A phenylalanine sits in a loop between helical stretches of the target, an endonuclease, offering an aromatic ring amid largely polar and charged neighbors. The binder facing this site is a helical miniprotein of 68 residues.

Target sequence: MNLGEIYETLLKYFGGQYWWPGETKFEIIVGAILTQQTSWRNVEKAIQNLKKENMLNEVSLHKATVKKIEKTIKPSGFYKIKTKRLKNFLNFVFKKYDGNLEKFFNLPKEQLRKELLSINGVGKETADSMILYAAEKPIFVVDAYTHRIFNRIGIINWDDYEKTRIFFEEELEENIEMFKEFHALIVQLGKNICKPKPKCNICPLNIRCKYAISINNST

Starting binder sequence: MRNLTPEQRALIEEMKRYFRQARNYEEFIELGNSEEGEALAERYARVFGGPPSFEFFQDYAGLDFDDQ

Modelled complex:
Amino acid sequence: MNLGEIYETLLKYFGGQYWWPGETKFEIIVGAILTQQTSWRNVEKAIQNLKKENMLNEVSLHKATVKKIEKTIKPSGFYKIKTKRLKNFLNFVFKKYDGNLEKFFNLPKEQLRKELLSINGVGKETADSMILYAAEKPIFVVDAYTHRIFNRIGIINWDDYEKTRIFFEEELEENIEMFKEFHALIVQLGKNICKPKPKCNICPLNIRCKYAISINNST
Amino acid sequence: MRNLTPEQRALIEEMKRYFRQARNYEEFIELGNSEEGEALAERYARVFGGPPSFEFFQDYAGLDFDDQ
């Protein structure tokens, strides 16, 4: 079973996910930082607080005090380090691009990625999420669900981020909307079915999954 | 967890010990908001080259509670 077949199976089973929710590119970028280490539900509350305080824009968030940001995003959890990460991102954009987020995110993909990764608090998953969803450039976003699921299926036997990203990009046709949907479908599968204690009996991939076959043969 | 350095392994074990105190998602968030929880997450980002995902806590810290 190749990656394209897995994508179509998951899409048929779960339906379209239509990620990432956000009214603006800046909201998507802030959301990508705020979702670090927590679930999206907590991020939504923090985003609404930022909107209520008129802080969900480059200038206002950059100028806001650390204490104000911490209070406003507290529902997202890990709020002191997330405040530091938000400030690091904005300081970079203002210092190098005079606050012009559009200019920054219109860089060629490889240069954009290099610069995002240079920002303390922006790791590979966060950077690639910003590139795929906010910059709308083709890059595959890898997360812990990706590694858990595809190691269990037996298609990969590693957990290196870059090796996984390149494998997916080489095996799939380059399609931004499919990359967004596949990432979201992988999260759906990992969150609801292929959990740490997996519900293999209801998994749409169970017939061809190495892990599911191995536990069934034990009965 | 192949190819982990001794420092990476030790940090994962520290995070497991600390965050396994949580009995539900709300307690996990409270632990993350503490000085110790914040320091562990920052050390993870330095040692692993980026912040941990929530899925990391599910997979490695044994926090198997769904969204509340």

All structures and outcomes here reflect a prediction model's reading of the interface, and none is a laboratory measurement.

At the start, the binder's first three helices gather around that ring, target Phe78, while helix 4 runs past target Gln37 and Tyr145. Each step makes substitutions in the template, the best binder so far, which is replaced only by a variant predicted to bind better.

## Step 1: Positions 29, 54 and 67

Ile29Val, Phe54Met and Asp67Asn together lower predicted affinity. In helix 2, the shorter valine gives up isoleucine's packing against target Thr38 and Gly77, although methionine in helix 4 still reaches Thr38. The binder's tail loses salt bridges to target Lys191 and Lys195. Either loss could matter.

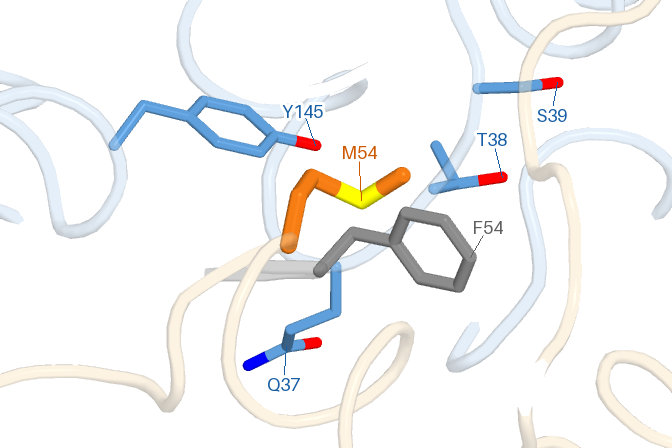
Phe54Met beside target Gln37 and Thr38, with the old side chain gray, the new one orange and target residues blue. In every panel, a dashed line is a polar contact in that particular model; the description keeps to bonds found in a majority of the models.

## Step 2: Positions 29, 32 and 42

With Ile29Ser, Gly32Met and Glu42Leu, the binder is predicted to bind far worse. The model cannot place it reliably, so only the old contacts offer clues. Binder Gly32 lies close to target Phe78, where methionine may not fit, and leucine cannot reproduce the salt bridge from binder Glu42 to target Lys84.

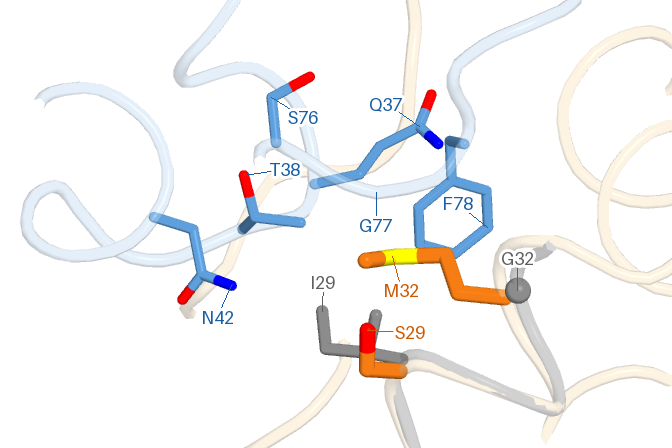
Gly32Met and Ile29Ser, laid onto the template's pose, near target Thr38, Gly77 and Phe78.

## Step 3: Positions 52 and 54

Pro52Tyr and Phe54Gln are predicted to impair binding severely, and no dependable arrangement emerges. In the template, these helix 4 residues rest against target Gln37 and Thr38, respectively. Adding bulk at one and polarity at the other plausibly spoils that fit.

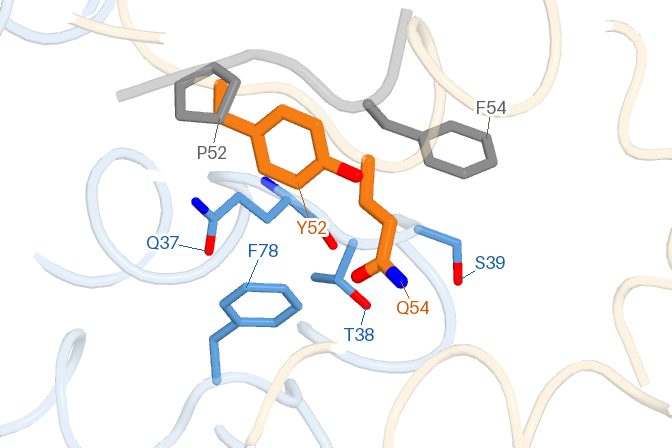
Phe54Gln and Pro52Tyr near target Gln37, Thr38 and Phe78.

## Step 4: Positions 32 and 51

Gly32Ser and Pro51Thr leave predicted affinity about the same. Serine hydrogen-bonds to the backbone of target Phe78, suggesting room for a small side chain. Threonine keeps proline's packing and adds a hydrogen bond to target Arg85. Such bonds may merely repay the cost of taking polar groups out of water.

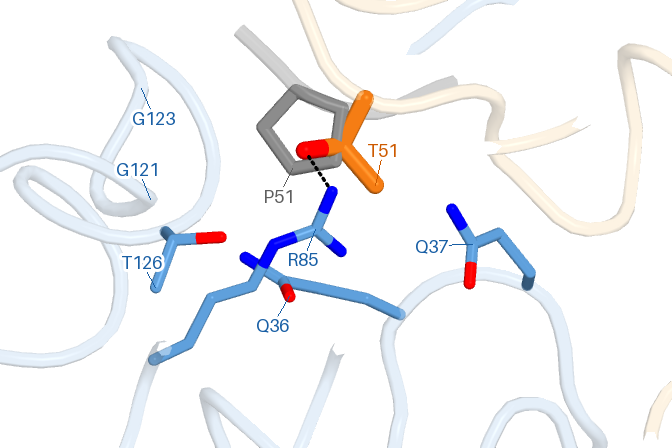
Pro51Thr beside target Gln36, Gln37 and Arg85.

## Step 5: Positions 45 and 55

The variant carrying Ala45Glu and Glu55Leu is predicted to bind about as well as the template. The new glutamate in helix 3 pairs with target Arg85, while leucine removes a negative charge near target Glu125 and Asp143 and lies against Tyr145 and Val187. Both look favorable, so the contacts leave the unchanged result unexplained.

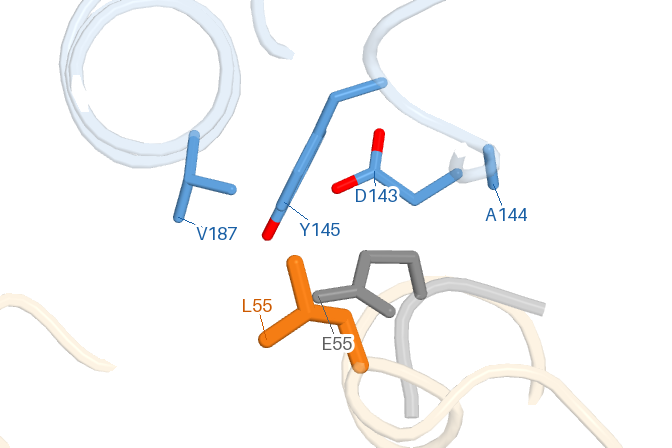
Glu55Leu among target Asp143, Tyr145 and Val187.

## Step 6: Positions 32 and 67

Gly32Phe with Asp67Glu makes the design far less likely to bind, by the model, and its placement becomes uncertain. Glutamate preserves the charge that paired with target Lys191, so suspicion falls mainly on the phenylalanine, which may crowd target Phe78.

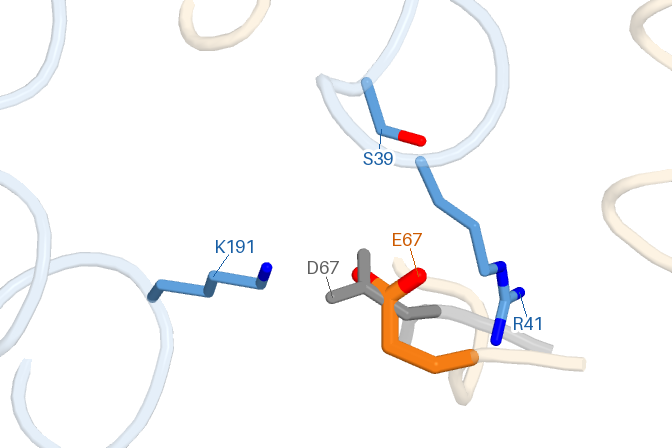
Asp67Glu, laid onto the template's pose, near target Arg41 and Lys191.

## Step 7: Positions 52 and 55

Pro52Ser and Glu55Arg are predicted to improve binding, and this variant becomes the template. Serine, which unlike proline has a backbone NH, forms a main-chain hydrogen bond with the backbone of target Gln37. Arginine stays against target Tyr145 and ends the repulsion from Glu125 and Asp143. Removing that repulsion brought no net gain in step 5, so the positive charge or the serine may be what helps.

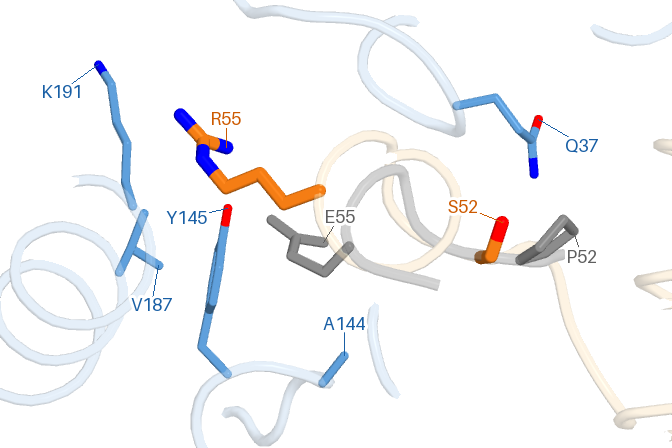
Glu55Arg and Pro52Ser near target Gln37, Ala144 and Tyr145.

## Step 8: Positions 25 and 41

After Tyr25Phe and Ala41Ile, predicted affinity is much lower. Without its hydroxyl, binder residue 25 loses its hydrogen bonds to target Ser39. The larger isoleucine in helix 3 meets target Ile81 as well as Phe78. The binder shifts, and its Asn33 releases the backbone of target Phe78. Lost polarity, added bulk or both may be responsible.

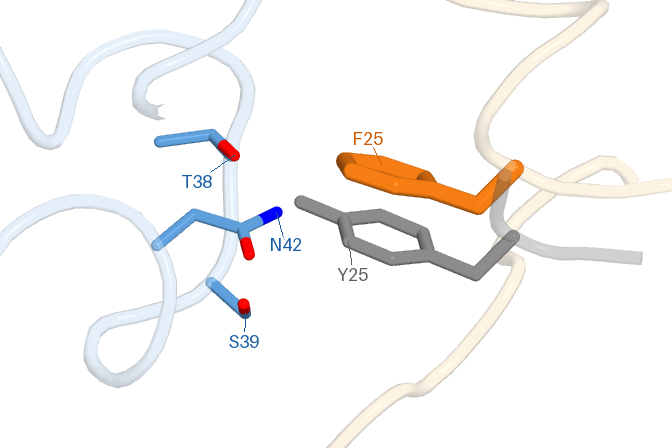
Tyr25Phe beside target Thr38, Ser39 and Asn42.

## Step 9: Positions 25, 32 and 53

Tyr25Asn, Gly32Ala and Ser53Tyr yield a design predicted to bind better, and all three are carried forward. In a shifted pose, asparagine hydrogen-bonds to target Asn42, and alanine's methyl group fits against target Gly77 and Phe78. Where serine made little contact, tyrosine spreads across target Glu125, Asp143 and Ala144. The added packing probably helps, though no substitution is isolated.

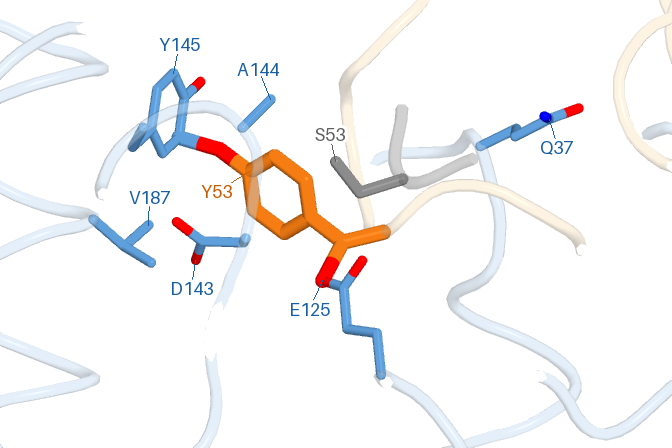
Ser53Tyr beside target Glu125, Asp143 and Ala144.

## Step 10: Positions 38 and 53

Glu38Leu and Tyr53Thr sharply reduce predicted affinity. Binder Glu38, in helix 3, hydrogen-bonds to the backbone of target Tyr79, Lys80 and Ile81, which leucine's side chain cannot do. Threonine finds hydrogen bonds to target Thr35 and Glu125 but abandons tyrosine's contacts with Asp143 and Ala144. The new bonds apparently do not cover the losses.

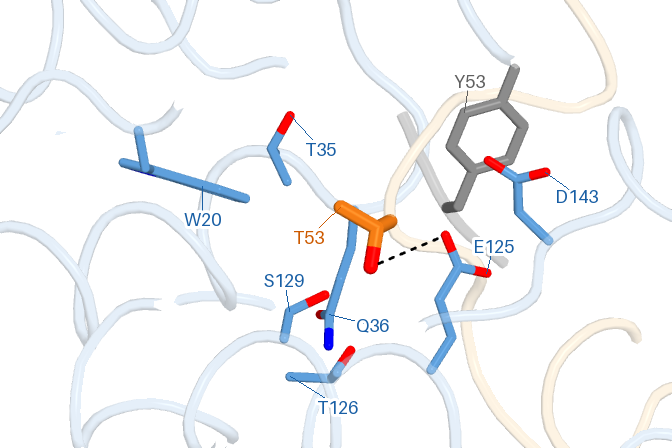
Tyr53Thr near target Thr35, Glu125 and Asp143.

## Step 11: Positions 38, 44 and 66

The combination of Glu38Gly, Tyr44Ile and Asp66Asn is predicted to bind much worse. Glycine forfeits glutamate's backbone grip, and the binder moves. Its residue 44 makes no lasting contact in either form, while its residue 66 trades a salt bridge with target Lys191 for hydrogen bonds to Ser39 and Arg41. Two large setbacks now share the loss of binder Glu38, suggesting that it is an anchor.

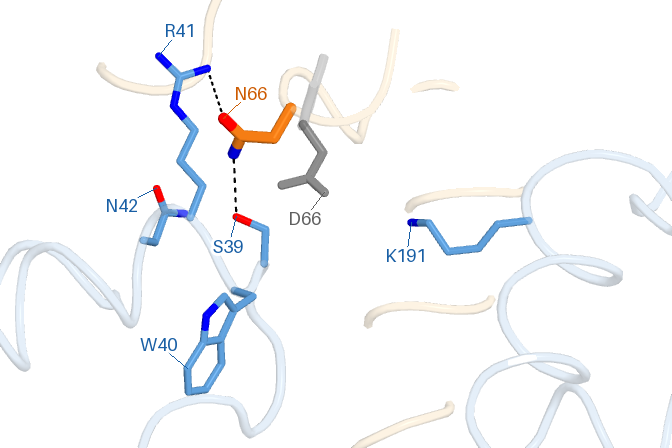
Asp66Asn near target Ser39, Arg41 and Lys191.

## Step 12: Positions 15, 56 and 67

Met15Ala, Phe56Glu and Asp67Asn raise predicted affinity, giving a new template. In helix 4, a phenylalanine that only grazed the target becomes a glutamate that contacts target Ala144 and forms a salt bridge with Arg148, a likely source of the gain. The pose shifts, and binder Glu42 engages target Gln37 and Arg85.

Binder residue 15 has no steady target contact before or after. Asp67Asn again sacrifices its bridge to target Lys191, which appears dispensable in this setting.

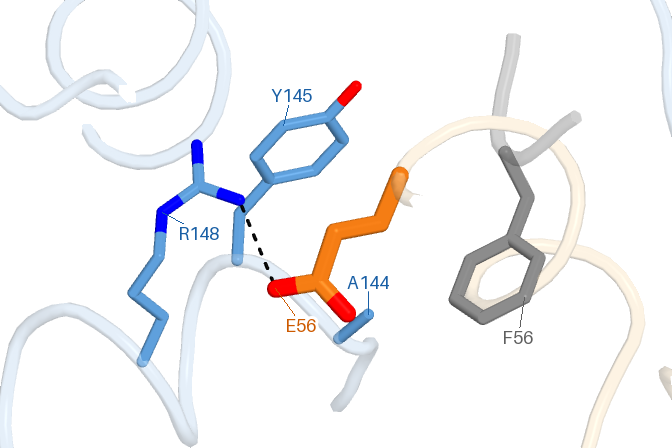
Phe56Glu beside target Ala144, Tyr145 and Arg148.

## Step 13: Positions 32, 53 and 56

Ala32Gly, Tyr53Ser and Glu56Phe restore three starting residues and are predicted to impair binding. Residue 32 of the binder loses its packing on target Phe78, residue 53 its hydrogen bond to target His147, and residue 56 its bridge to target Arg148. Serine bonds to target Glu125 instead as the binder shifts. The reversal supports the removed residues as a group without ranking them.

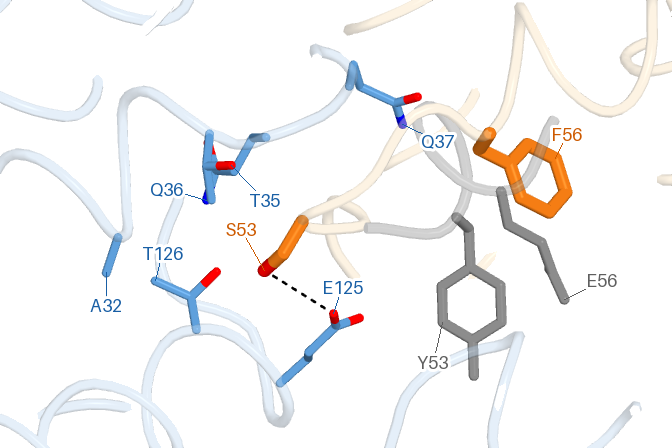
Tyr53Ser and Glu56Phe, with the old binder laid onto the new pose, near target Gln37 and Glu125.

## Step 14: Positions 20 and 35

With Arg20Ser and Glu35Asp, predicted affinity is essentially unchanged, and neither is kept. Binder residue 20 stays out of the interface. Aspartate in helix 3 gains a salt bridge to target Lys80, but such pairs often contribute little when water competes for both charges.

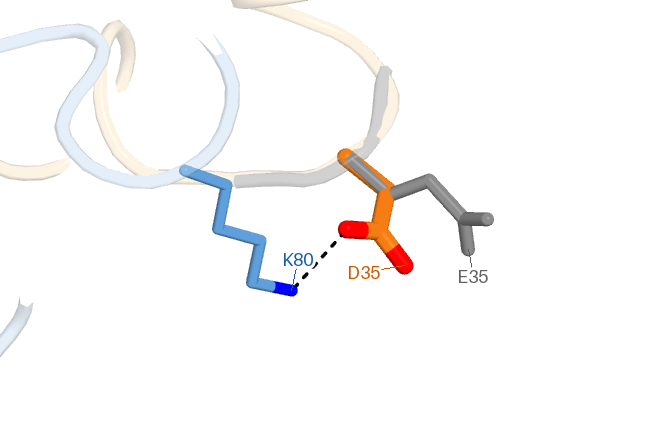
Glu35Asp beside target Lys80.

## Step 15: Positions 35, 50 and 60

Glu35Asp, Gly50Ser and Tyr60Glu leave the design less likely to bind, by the model. The bridge to target Lys80 reappears, and serine hydrogen-bonds to target Glu125, but binder Pro51 loses its packing there. Glutamate still touches target Pro196, although an aromatic ring generally suits proline better. Either the altered loop or the missing ring could explain the decline.

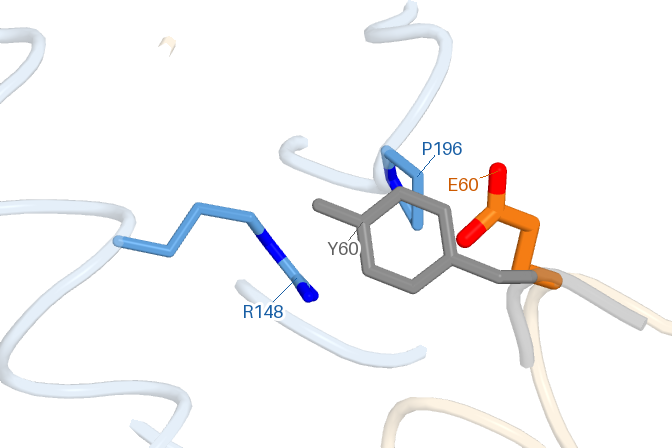
Tyr60Glu near target Arg148 and Pro196.

## Step 16: Positions 30, 50 and 59

Glu30Ala, Gly50Ser and Asp59Ala bring a large fall in predicted affinity. Binder residue 30 has no regular target partner, and serine behaves much as before. Alanine at 59 loses aspartate's hydrogen bond to target Tyr145 and its contact with Pro196, which may be why this drop is steeper.

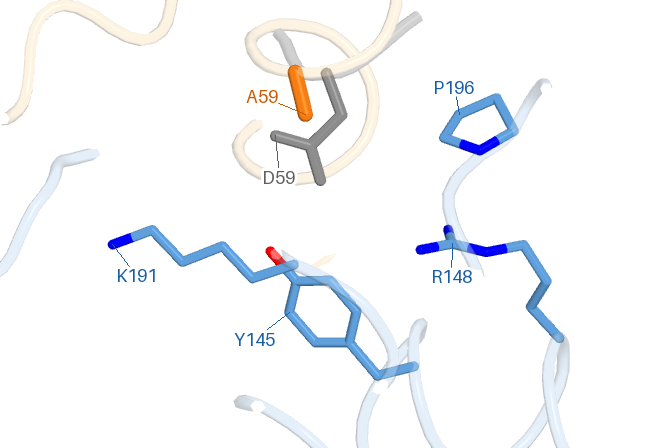
Asp59Ala among target Tyr145, Arg148, Lys191 and Pro196.

## Step 17: Positions 35, 50 and 57

A binder with Glu35Asp, Gly50Ser and Phe57Trp is predicted to bind worse. Aspartate again pairs with target Lys80, and tryptophan reaches target Gln37 and Phe78 where phenylalanine had no steady partner. However, the pose changes, and binder Ile29, Asn33 and Glu38 each lose a contact. Every variant containing Gly50Ser fares worse, so the loop may need glycine's flexibility, although this substitution is never tested alone.

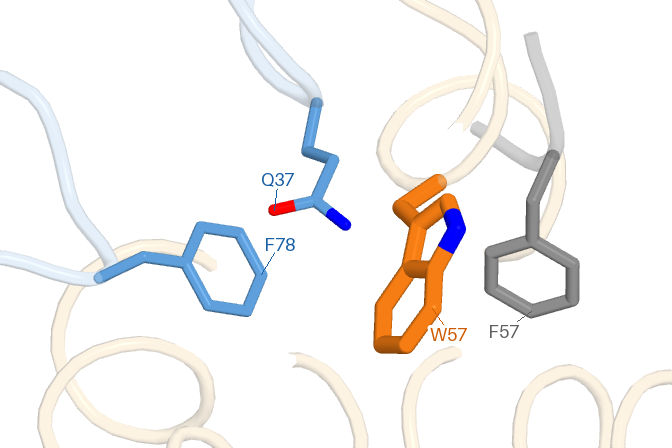
Phe57Trp, with the old binder laid onto the new pose, beside target Gln37 and Phe78.

## The resulting design

The best design is the template from step 12, carrying Met15Ala, Tyr25Asn, Gly32Ala, Pro52Ser, Ser53Tyr, Glu55Arg, Phe56Glu and Asp67Asn. It is predicted to bind far better than the starting binder, and its interface is modelled with confidence.

Final binder sequence: MRNLTPEQRALIEEAKRYFRQARNNEEFIELANSEEGEALAERYARVFGGPSYFREFQDYAGLDFDNQ

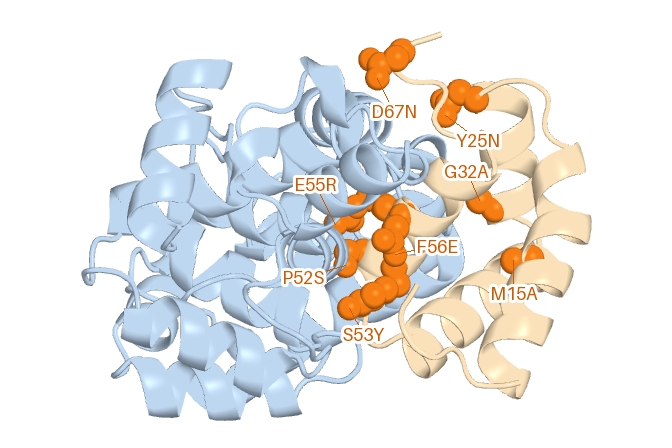
The final complex, with the target pale blue, the binder pale orange and side chains that differ from the start as orange spheres.

## What the target wants from a binder

Because the substitutions come in groups, preferences at single positions are inferences. Around target Phe78, the predictions favor a close fit from binder Ile29 and small residues, Ala32 and Ala41, supported by Glu38 and by Asn33, which hydrogen-bonds to the target backbone. Binder position 25 appears to need a hydrogen-bonding side chain facing target Ser39 or Asn42.

Along helix 4, they favor Ser52 and Arg55 together, Tyr53 against target Ala144 and His147, Glu56 opposite target Arg148, and Asp59 and Tyr60 by target Tyr145 and Pro196.

They disfavor variants with bulky residues at binder positions 32 or 52, without the carboxylates at 38 or 59, or with replacements for Gly50 or Phe54. An extra salt bridge or hydrogen bond does not by itself ensure higher predicted affinity.